# A nanobody against an NTF2 fold immunity protein

A leucine midway along a helix marks this site on an NTF2 fold immunity protein domain-containing protein from Flavobacterium. Small polar residues and other leucines lie around it, with a second helix alongside. The binder is a nanobody, numbered sequentially rather than by an antibody scheme. All structures and outcomes here are computed, and none has been tested by experiment.

Target: MKYTYDTPEEAVASLEKAYSNEDINAIILCKDFIEEAKFILEQTVEAYNLENIELIEETAKALESSLVLTLQENGFPNFKNLKSEIFNLQRFKDNIYVVDERVTYPDNTIYETRIFLSFKNGVWKVALVEE

Starting nanobody: QVQLQESGGGLVQAGGSLRLSCAAAGRGSGIFAYGWFRQAPGKEREFVGTMFYFGDAAYYADSVKGRFIISRDNAKNTVYLQMNSLKPEDTAVYYCAAILELPDRFKIKWYWGQGTQVTVSS

Structure prediction before any mutation:
């Protein structure tokens, strides 16, 4: 399977393709668990210190482990017959960007989400999908 | 949907110990971490400690390091807070939290218990 990460659109599409192919290794490579951990720790109660690198790394490891367990227990999302549209790319801060995604299901149900992405060394990865 | 229920709070003299429990009920798939927080009267809620669902690592606020120990029993979906050498300033309502990575698009969701009162008398 070919996965590409040269644009925000490619990074999102590659993650969705990896889910649909049930390719755990590709899913892990498409995600930026370190940046996801930072988002979570910033949004927890004020006691967390984002200069604590060990805590960030342990949180990222926990997120990766939780993702794998959740896929094993609940199955994989499948985007095969869904229409996904990416738009409104904006810089959020530093090397973090945000896009809107509109997903249309075969019954014409539409869901919109915000997706935060990291851009590091020429590679785009998905950091956080906002509820 | 996860519901959290704390228990084990109460009145204890300074220097004493209490053990809090927090049971997670419902569909608990995707828990990646538990947290303990507390709120004293007239103060903001503060972090006490966290423990990941996987592994044995736990992280504590400086004010409780060496006195409080978090443990968990994943088979029971329960996290514990062993509180030793209690001080009057530990008096607070203690809250359990669970942080989930939901199967739907792997969104992050926080669930909170209703709290249990701990009172430490001089």
């Amino acid at each position: 399977m070919k996965y590409t990460y040269d644009t925000p659109e490619e990074a999102v599409a590659s993650l969705e393709k990896a889910y649909s192919n049930e390719d755990i290794n590709a899913i892990i490579l498409c995600k930026d668990f370190i940046e996801e951990a930072k988002f979570i720790l910033e949004q927890t109660v004020e006691a967390y210190n984002l200069e604590n690198i060990e805590l960030i790394e342990e949180t990222a490891k926990a997120l990766e482990s939780s993702l794998v367990l959740t896929l094993q227990e609940n199955g994989f999302p499948n985007f095969k017959n869904l229409k996904s549209e990416i738009f409104n790319l904006q810089r959020f801060k530093d090397n973090i960007y945000v896009v809107d995604e509109r997903v249309t299901y075969p019954d014409n149900t539409i869901y919109e989400t915000r997706i935060f992405l990291s851009f590091k060394n020429g590679v785009w990865k998905v950091a956080l999908v906002e509820e | 949907q996860v519901q959290l229920q704390e228990s084990g709070g109460g009145l204890v003299q300074a220097g004493g110990s209490l053990r809090l429990s927090c049971a997670a009920a419902g569909r608990g798939s995707g828990i990646f971490a538990y947290g303990w927080f507390r709120q004293a009267p007239g103060k903001e809620r503060e972090f006490v400690g966290t423990m990941f669902y996987f592994g044995d690592a736990a992280y504590y606020a400086d004010s409780v390091k060496g006195r409080f120990i978090i443990s968990r029993d994943n088979a029971k979906n329960t996290v514990y807070l062993q509180m030793n050498s209690l001080k009057p300033e530990d008096t607070a309502v203690y809250y359990c939290a669970a942080i989930l990575e939901l199967p739907d698009r792997f969104k992050i969701k926080w669930y909170w218990g209703q709290g249990t009162q701990v009172t430490v008398s001089s």

At the outset, the nanobody's CDR3 reaches the target's L67 and its neighbours, while F32 of CDR1 lies between the target's I40 and L63. CDR2 meets the same helix that carries L67, around the target's E58.

1. After Y59->Q and P103->L, predicted binding is reduced. Originally Y59 in CDR2 lies against the target's E54, L55 and E58, and P103 in CDR3 against its T70 and N74. The variant cannot be placed reliably, so neither mutation can be singled out. The starting design stays.

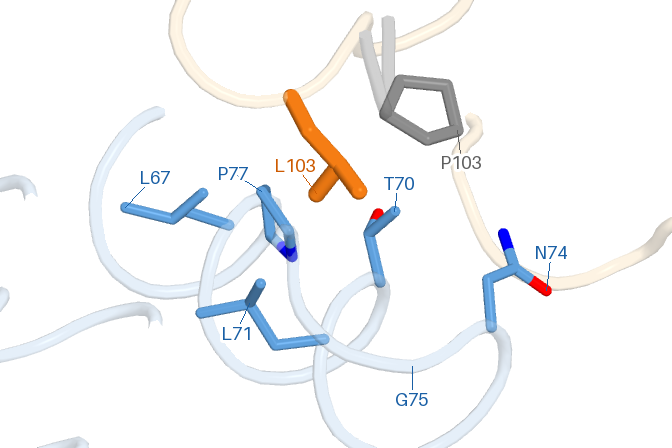
P103->L near the target's T70 and N74, with the old side chain gray, the new one orange and target residues blue. In every panel, a dashed line is a polar contact in that particular model; a bond that most other predictions lack is treated as absent in the text.

2. Following K109->Y, the nanobody is predicted to bind more weakly. Neither side chain at this CDR3 position keeps hold of the target, but contacts disappear elsewhere, including the hydrogen bond from the nanobody's E101 to the target's L67 backbone. The effect may be indirect, through loop shape, and the mutation is dropped.

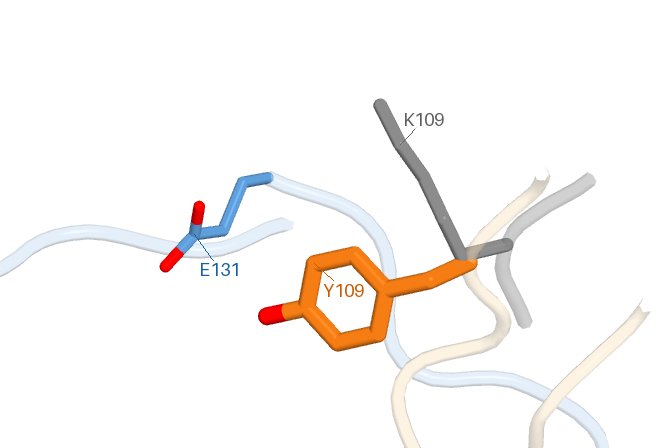
K109->Y with the target's E131.

3. Predicted affinity for the F32->M variant stays about the same. Methionine reaches the same target residues as phenylalanine: I40, A62, L63 and S66. A flexible nonpolar chain apparently serves as well as a ring, but without a gain F32 remains.

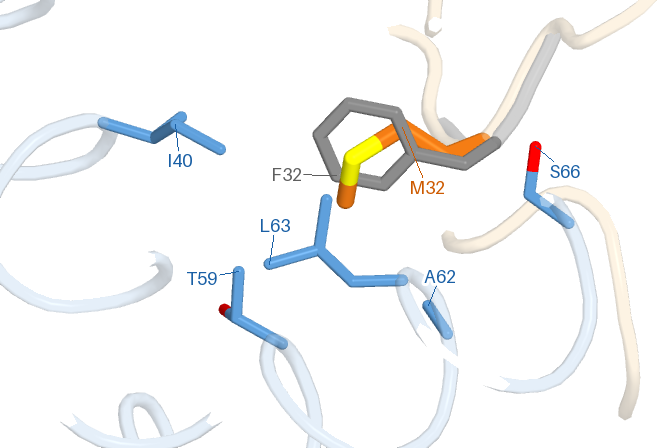
F32->M among the target's I40, A62, L63 and S66.

4. Against the best design so far, F54->S with K107->S leaves predicted binding essentially unchanged. In CDR2, S54 gives up the ring's contacts with the target's S65 and L69. In CDR3, position 107 moves from the target's E131 to V129. Either the changes matter little or they cancel, and neither is kept.

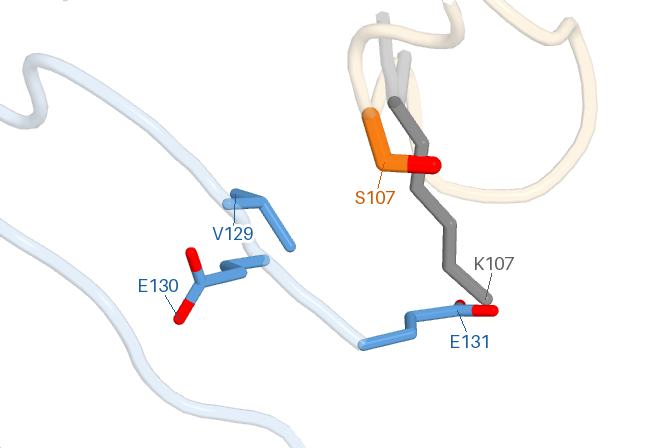
K107->S beside the target's V129 and E131.

5. The nanobody bearing G30->E and F106->I is expected to hold the target less well. G30 in CDR1 only grazes the target's S66 and T70, whereas F106 in CDR3 nestles among its Y19, L67, T70, L71 and P77. Isoleucine may fill that largely nonpolar patch poorly, but the variant has no dependable pose and the added charge could also be responsible. Both are discarded.

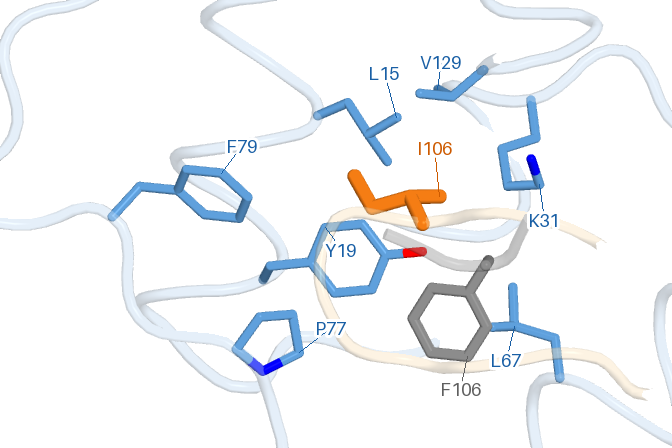
F106->I with the target's Y19, L67 and P77.

6. Carrying F32->L and I108->P, the nanobody is predicted to attach far less firmly. Both original residues touch the target's I40, and no trustworthy pose emerges without them. Proline restricts the backbone and could distort CDR3, though its effect is not separated from the leucine's. The starting design still stands.

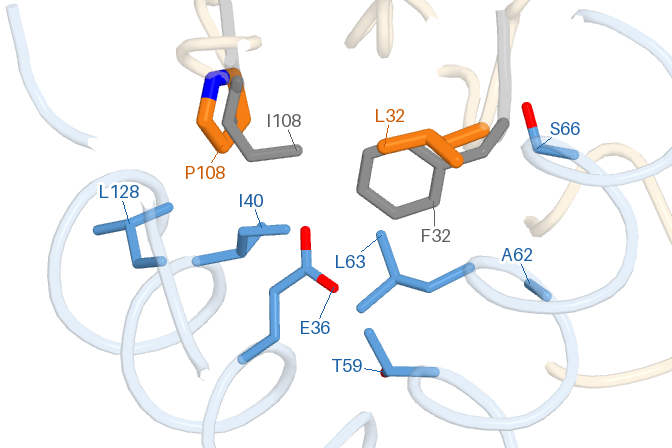
F32->L and I108->P near the target's I40 and L63.

7. Modelled binding after F54->T is improved. Threonine makes no lasting target contact, so the packing on the target's S65 and L69 is lost. Meanwhile the nanobody's K107 and I108 reach the target's V129 and L128. Similar shifts accompany the variant containing S54, so the contacts do not fully explain the gain. This becomes the best design so far.

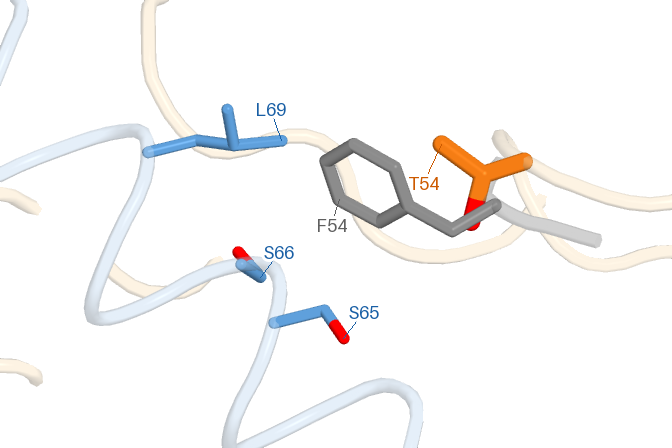
F54->T opposite the target's S65 and L69.

8. With P103->V and K107->L, the design is predicted to bind more weakly. V103 trades the target's N74 for T70 and L71, while L107 keeps lysine's partners, V129 and E131. The nanobody's R105 switches its salt bridge from the target's E101 to E131, and its F106 leaves the target's L67. That rearrangement may be the cost, and the pair is set aside.

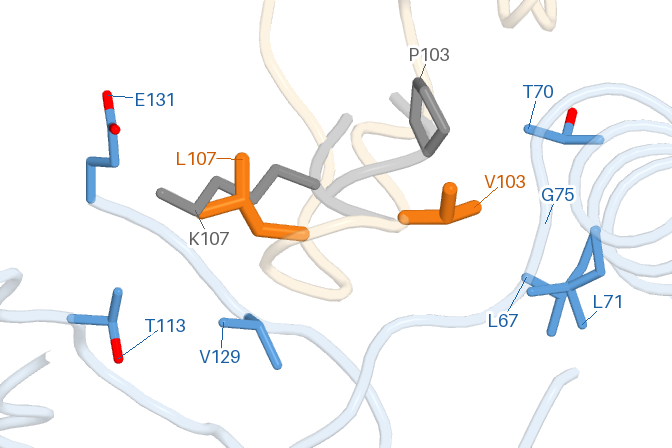
P103->V and K107->L with the target's T70, L71, V129 and E131.

9. Predicted affinity for the variant with S29->R and I108->W falls sharply. In CDR1, R29 replaces a hydrogen bond to the target's N74 with a salt bridge to E73. W108 adds the target's Q43 to its contacts with I40 and L128, but the nanobody's W110 loses its hydrogen bond to Q43. Crowding by the new tryptophan is plausible, though unproven. Neither mutation is retained.

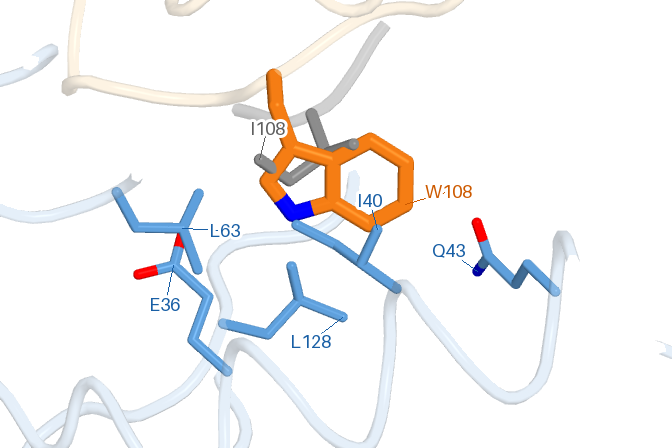
I108->W beside the target's I40, Q43 and L128.

10. Together, F32->V and I99->L yield a better predicted binder than the best design so far. The smaller V32 keeps only the target's A62, while L99 in CDR3 takes up contact with I40, which I99 did not hold. The nanobody's W110 and framework R45 gain hydrogen bonds to the target's backbone at I40 and T44. The pair seems to redistribute nonpolar bulk favorably, and both are carried forward.

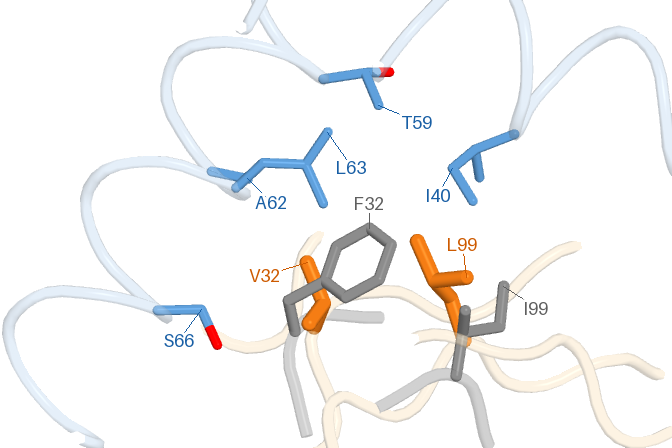
F32->V and I99->L near the target's I40, A62 and L63.

11. The design bearing E101->L, P103->V and K107->L is expected to grip the target better. L101 exchanges glutamate's hydrogen bonds to the target's S66 and L67 backbone for packing on L67 and T70. V103 adds the target's T70, and L107 its V129. These last two mutations fared worse in variant 8, which suggests that a nonpolar residue at 101 matters, although positions 32 and 99 have also changed since then. All three are adopted.

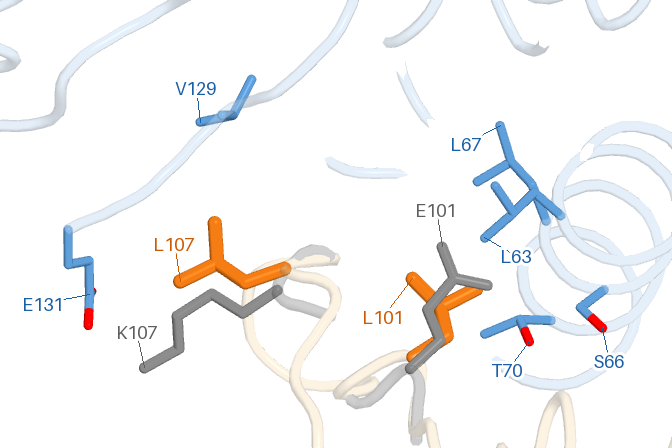
E101->L and K107->L with the target's L67, T70, V129 and E131.

12. Carrying V32->I, F52->Y and L101->H, the nanobody attaches much less firmly in the prediction. I32 keeps valine's partners, now the target's A62, L63 and S66. Y52 in CDR2 adds hydrogen bonds to the target's T59, and H101 to the backbone of its L63 and L67. However, the framework's F37, R45 and F47 each lose a contact. The new bonds may not repay the cost of burying polar groups, and the variant is rejected.

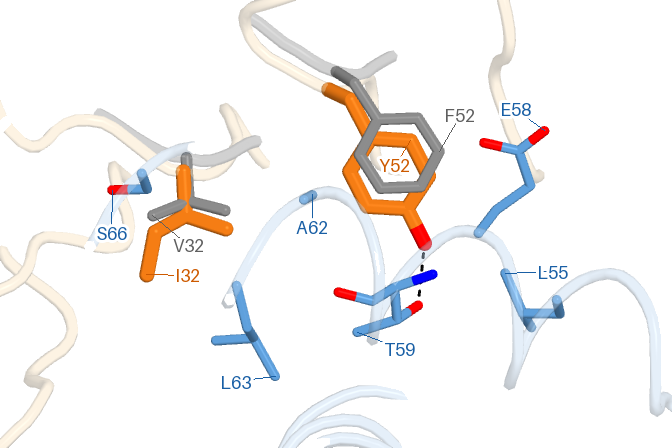
F52->Y and V32->I along the target's T59, A62 and L63.

13. Computed binding after S29->R and T54->K is about unchanged. R29 just brushes the target's N74, where serine now has no stable contact, and K54 stays as detached as threonine. The tolerance of R29 here points toward W108 as the trouble in variant 9, albeit in a different background. The best design so far is unaltered.

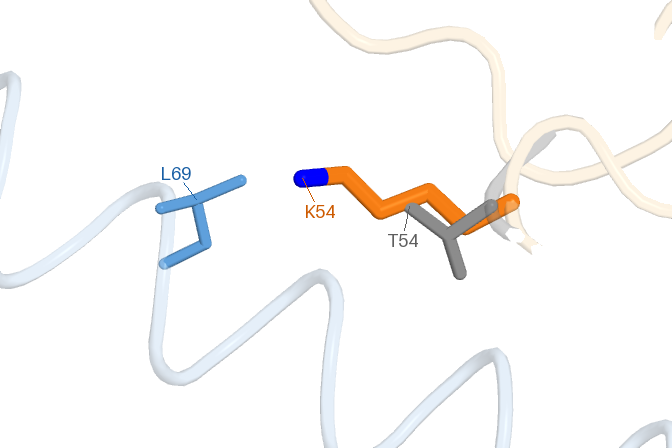
T54->K with the target's L69.

14. Following Y59->D and I108->Y, the nanobody is predicted to bind about as strongly as before. D59 keeps the target's L55, loses E58 and brings a negative charge near E54. Y108 retains the target's I40 and L63, adds E36, and hydrogen-bonds to S66 and the L63 backbone. A loss may be offsetting a gain, and neither mutation is taken up.

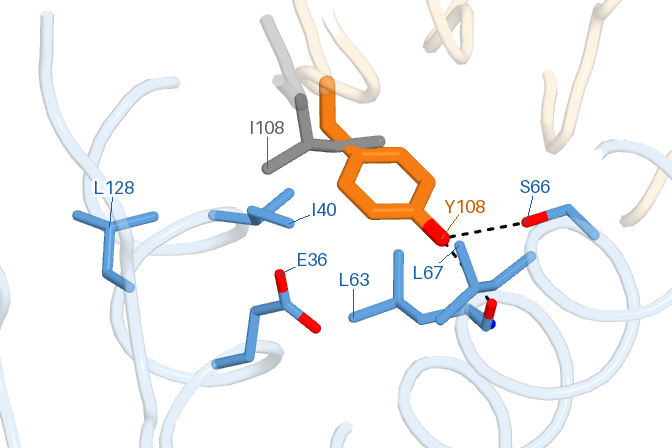
I108->Y among the target's E36, I40, L63 and S66.

15. Predicted affinity for the variant with L99->F and L101->F drops steeply. F99 adds the target's L63 to I40, and F101 trades the target's T70 for S66. The whole nanobody shifts, breaking the bond from its R45 to the target's T44 backbone and parting its F106 from the target's L67. Two rings are probably too bulky here, so the leucines stay.

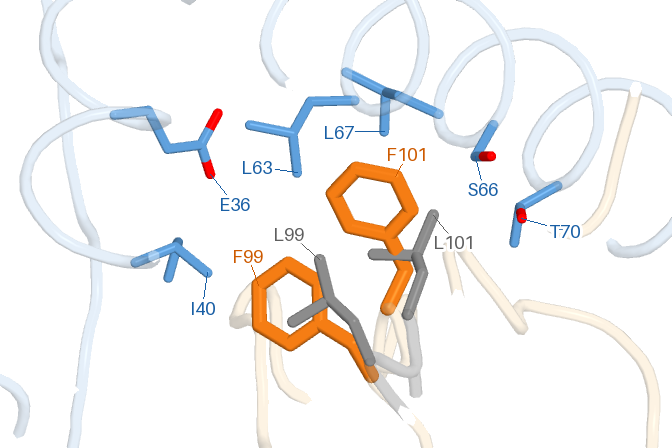
L99->F and L101->F against the target's I40, L63 and L67.

16. Relative to the best design so far, G30->T with G55->S makes a better predicted binder. Neither glycine holds the target. T30 now hydrogen-bonds to the target's T70, while S55 in CDR2 remains out of contact. The new bond is a likely contributor, though replacing either glycine could also steady its loop. Both are kept.

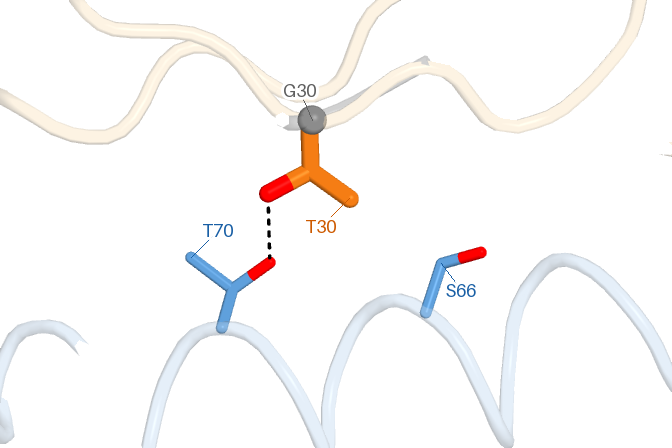
G30->T beside the target's S66 and T70.

Variant 16 is the best overall, with a confidently modelled interface and far better predicted binding than the start. It carries G30->T, F32->V, F54->T, G55->S, I99->L, E101->L, P103->V and K107->L.

Final nanobody: QVQLQESGGGLVQAGGSLRLSCAAAGRGSTIVAYGWFRQAPGKEREFVGTMFYTSDAAYYADSVKGRFIISRDNAKNTVYLQMNSLKPEDTAVYYCAALLLLVDRFLIKWYWGQGTQVTVSS

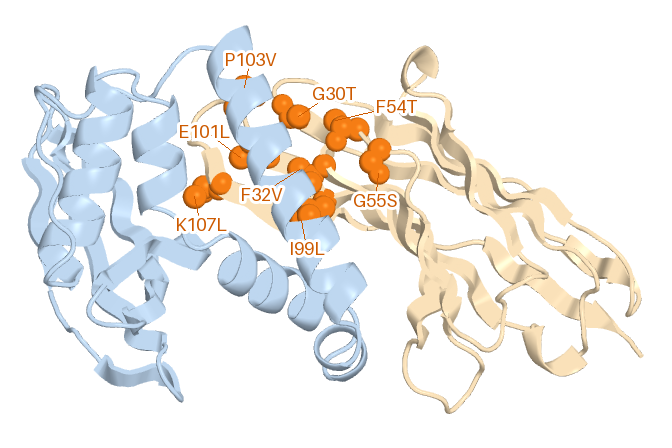
The final complex, with the target pale blue, the nanobody pale orange and side chains that differ from the start as orange spheres.

The predictions favor moderately sized nonpolar side chains over the target's helices. The nanobody's V32, L99 and I108 together cover the target's I40 and L63, while its L101, V103 and F106 cover the stretch from L67 to P77. Its L107 lies against the target's V129, and its F52, Y59 and W110 supply aromatic packing farther out. The favored polar contacts are at the margins: the nanobody's T30 with the target's T70, R45 with the T44 backbone, and R105 with E131. Position 54 needs no ring and does well as threonine.

The predictions disfavor tyrosine at the nanobody's position 109, paired phenylalanines at 99 and 101, and combinations that put tryptophan or proline at 108, remove F106, or add polar groups at 52 and 101. Most of this evidence comes from grouped mutations, so it applies more securely to the combinations than to any single residue.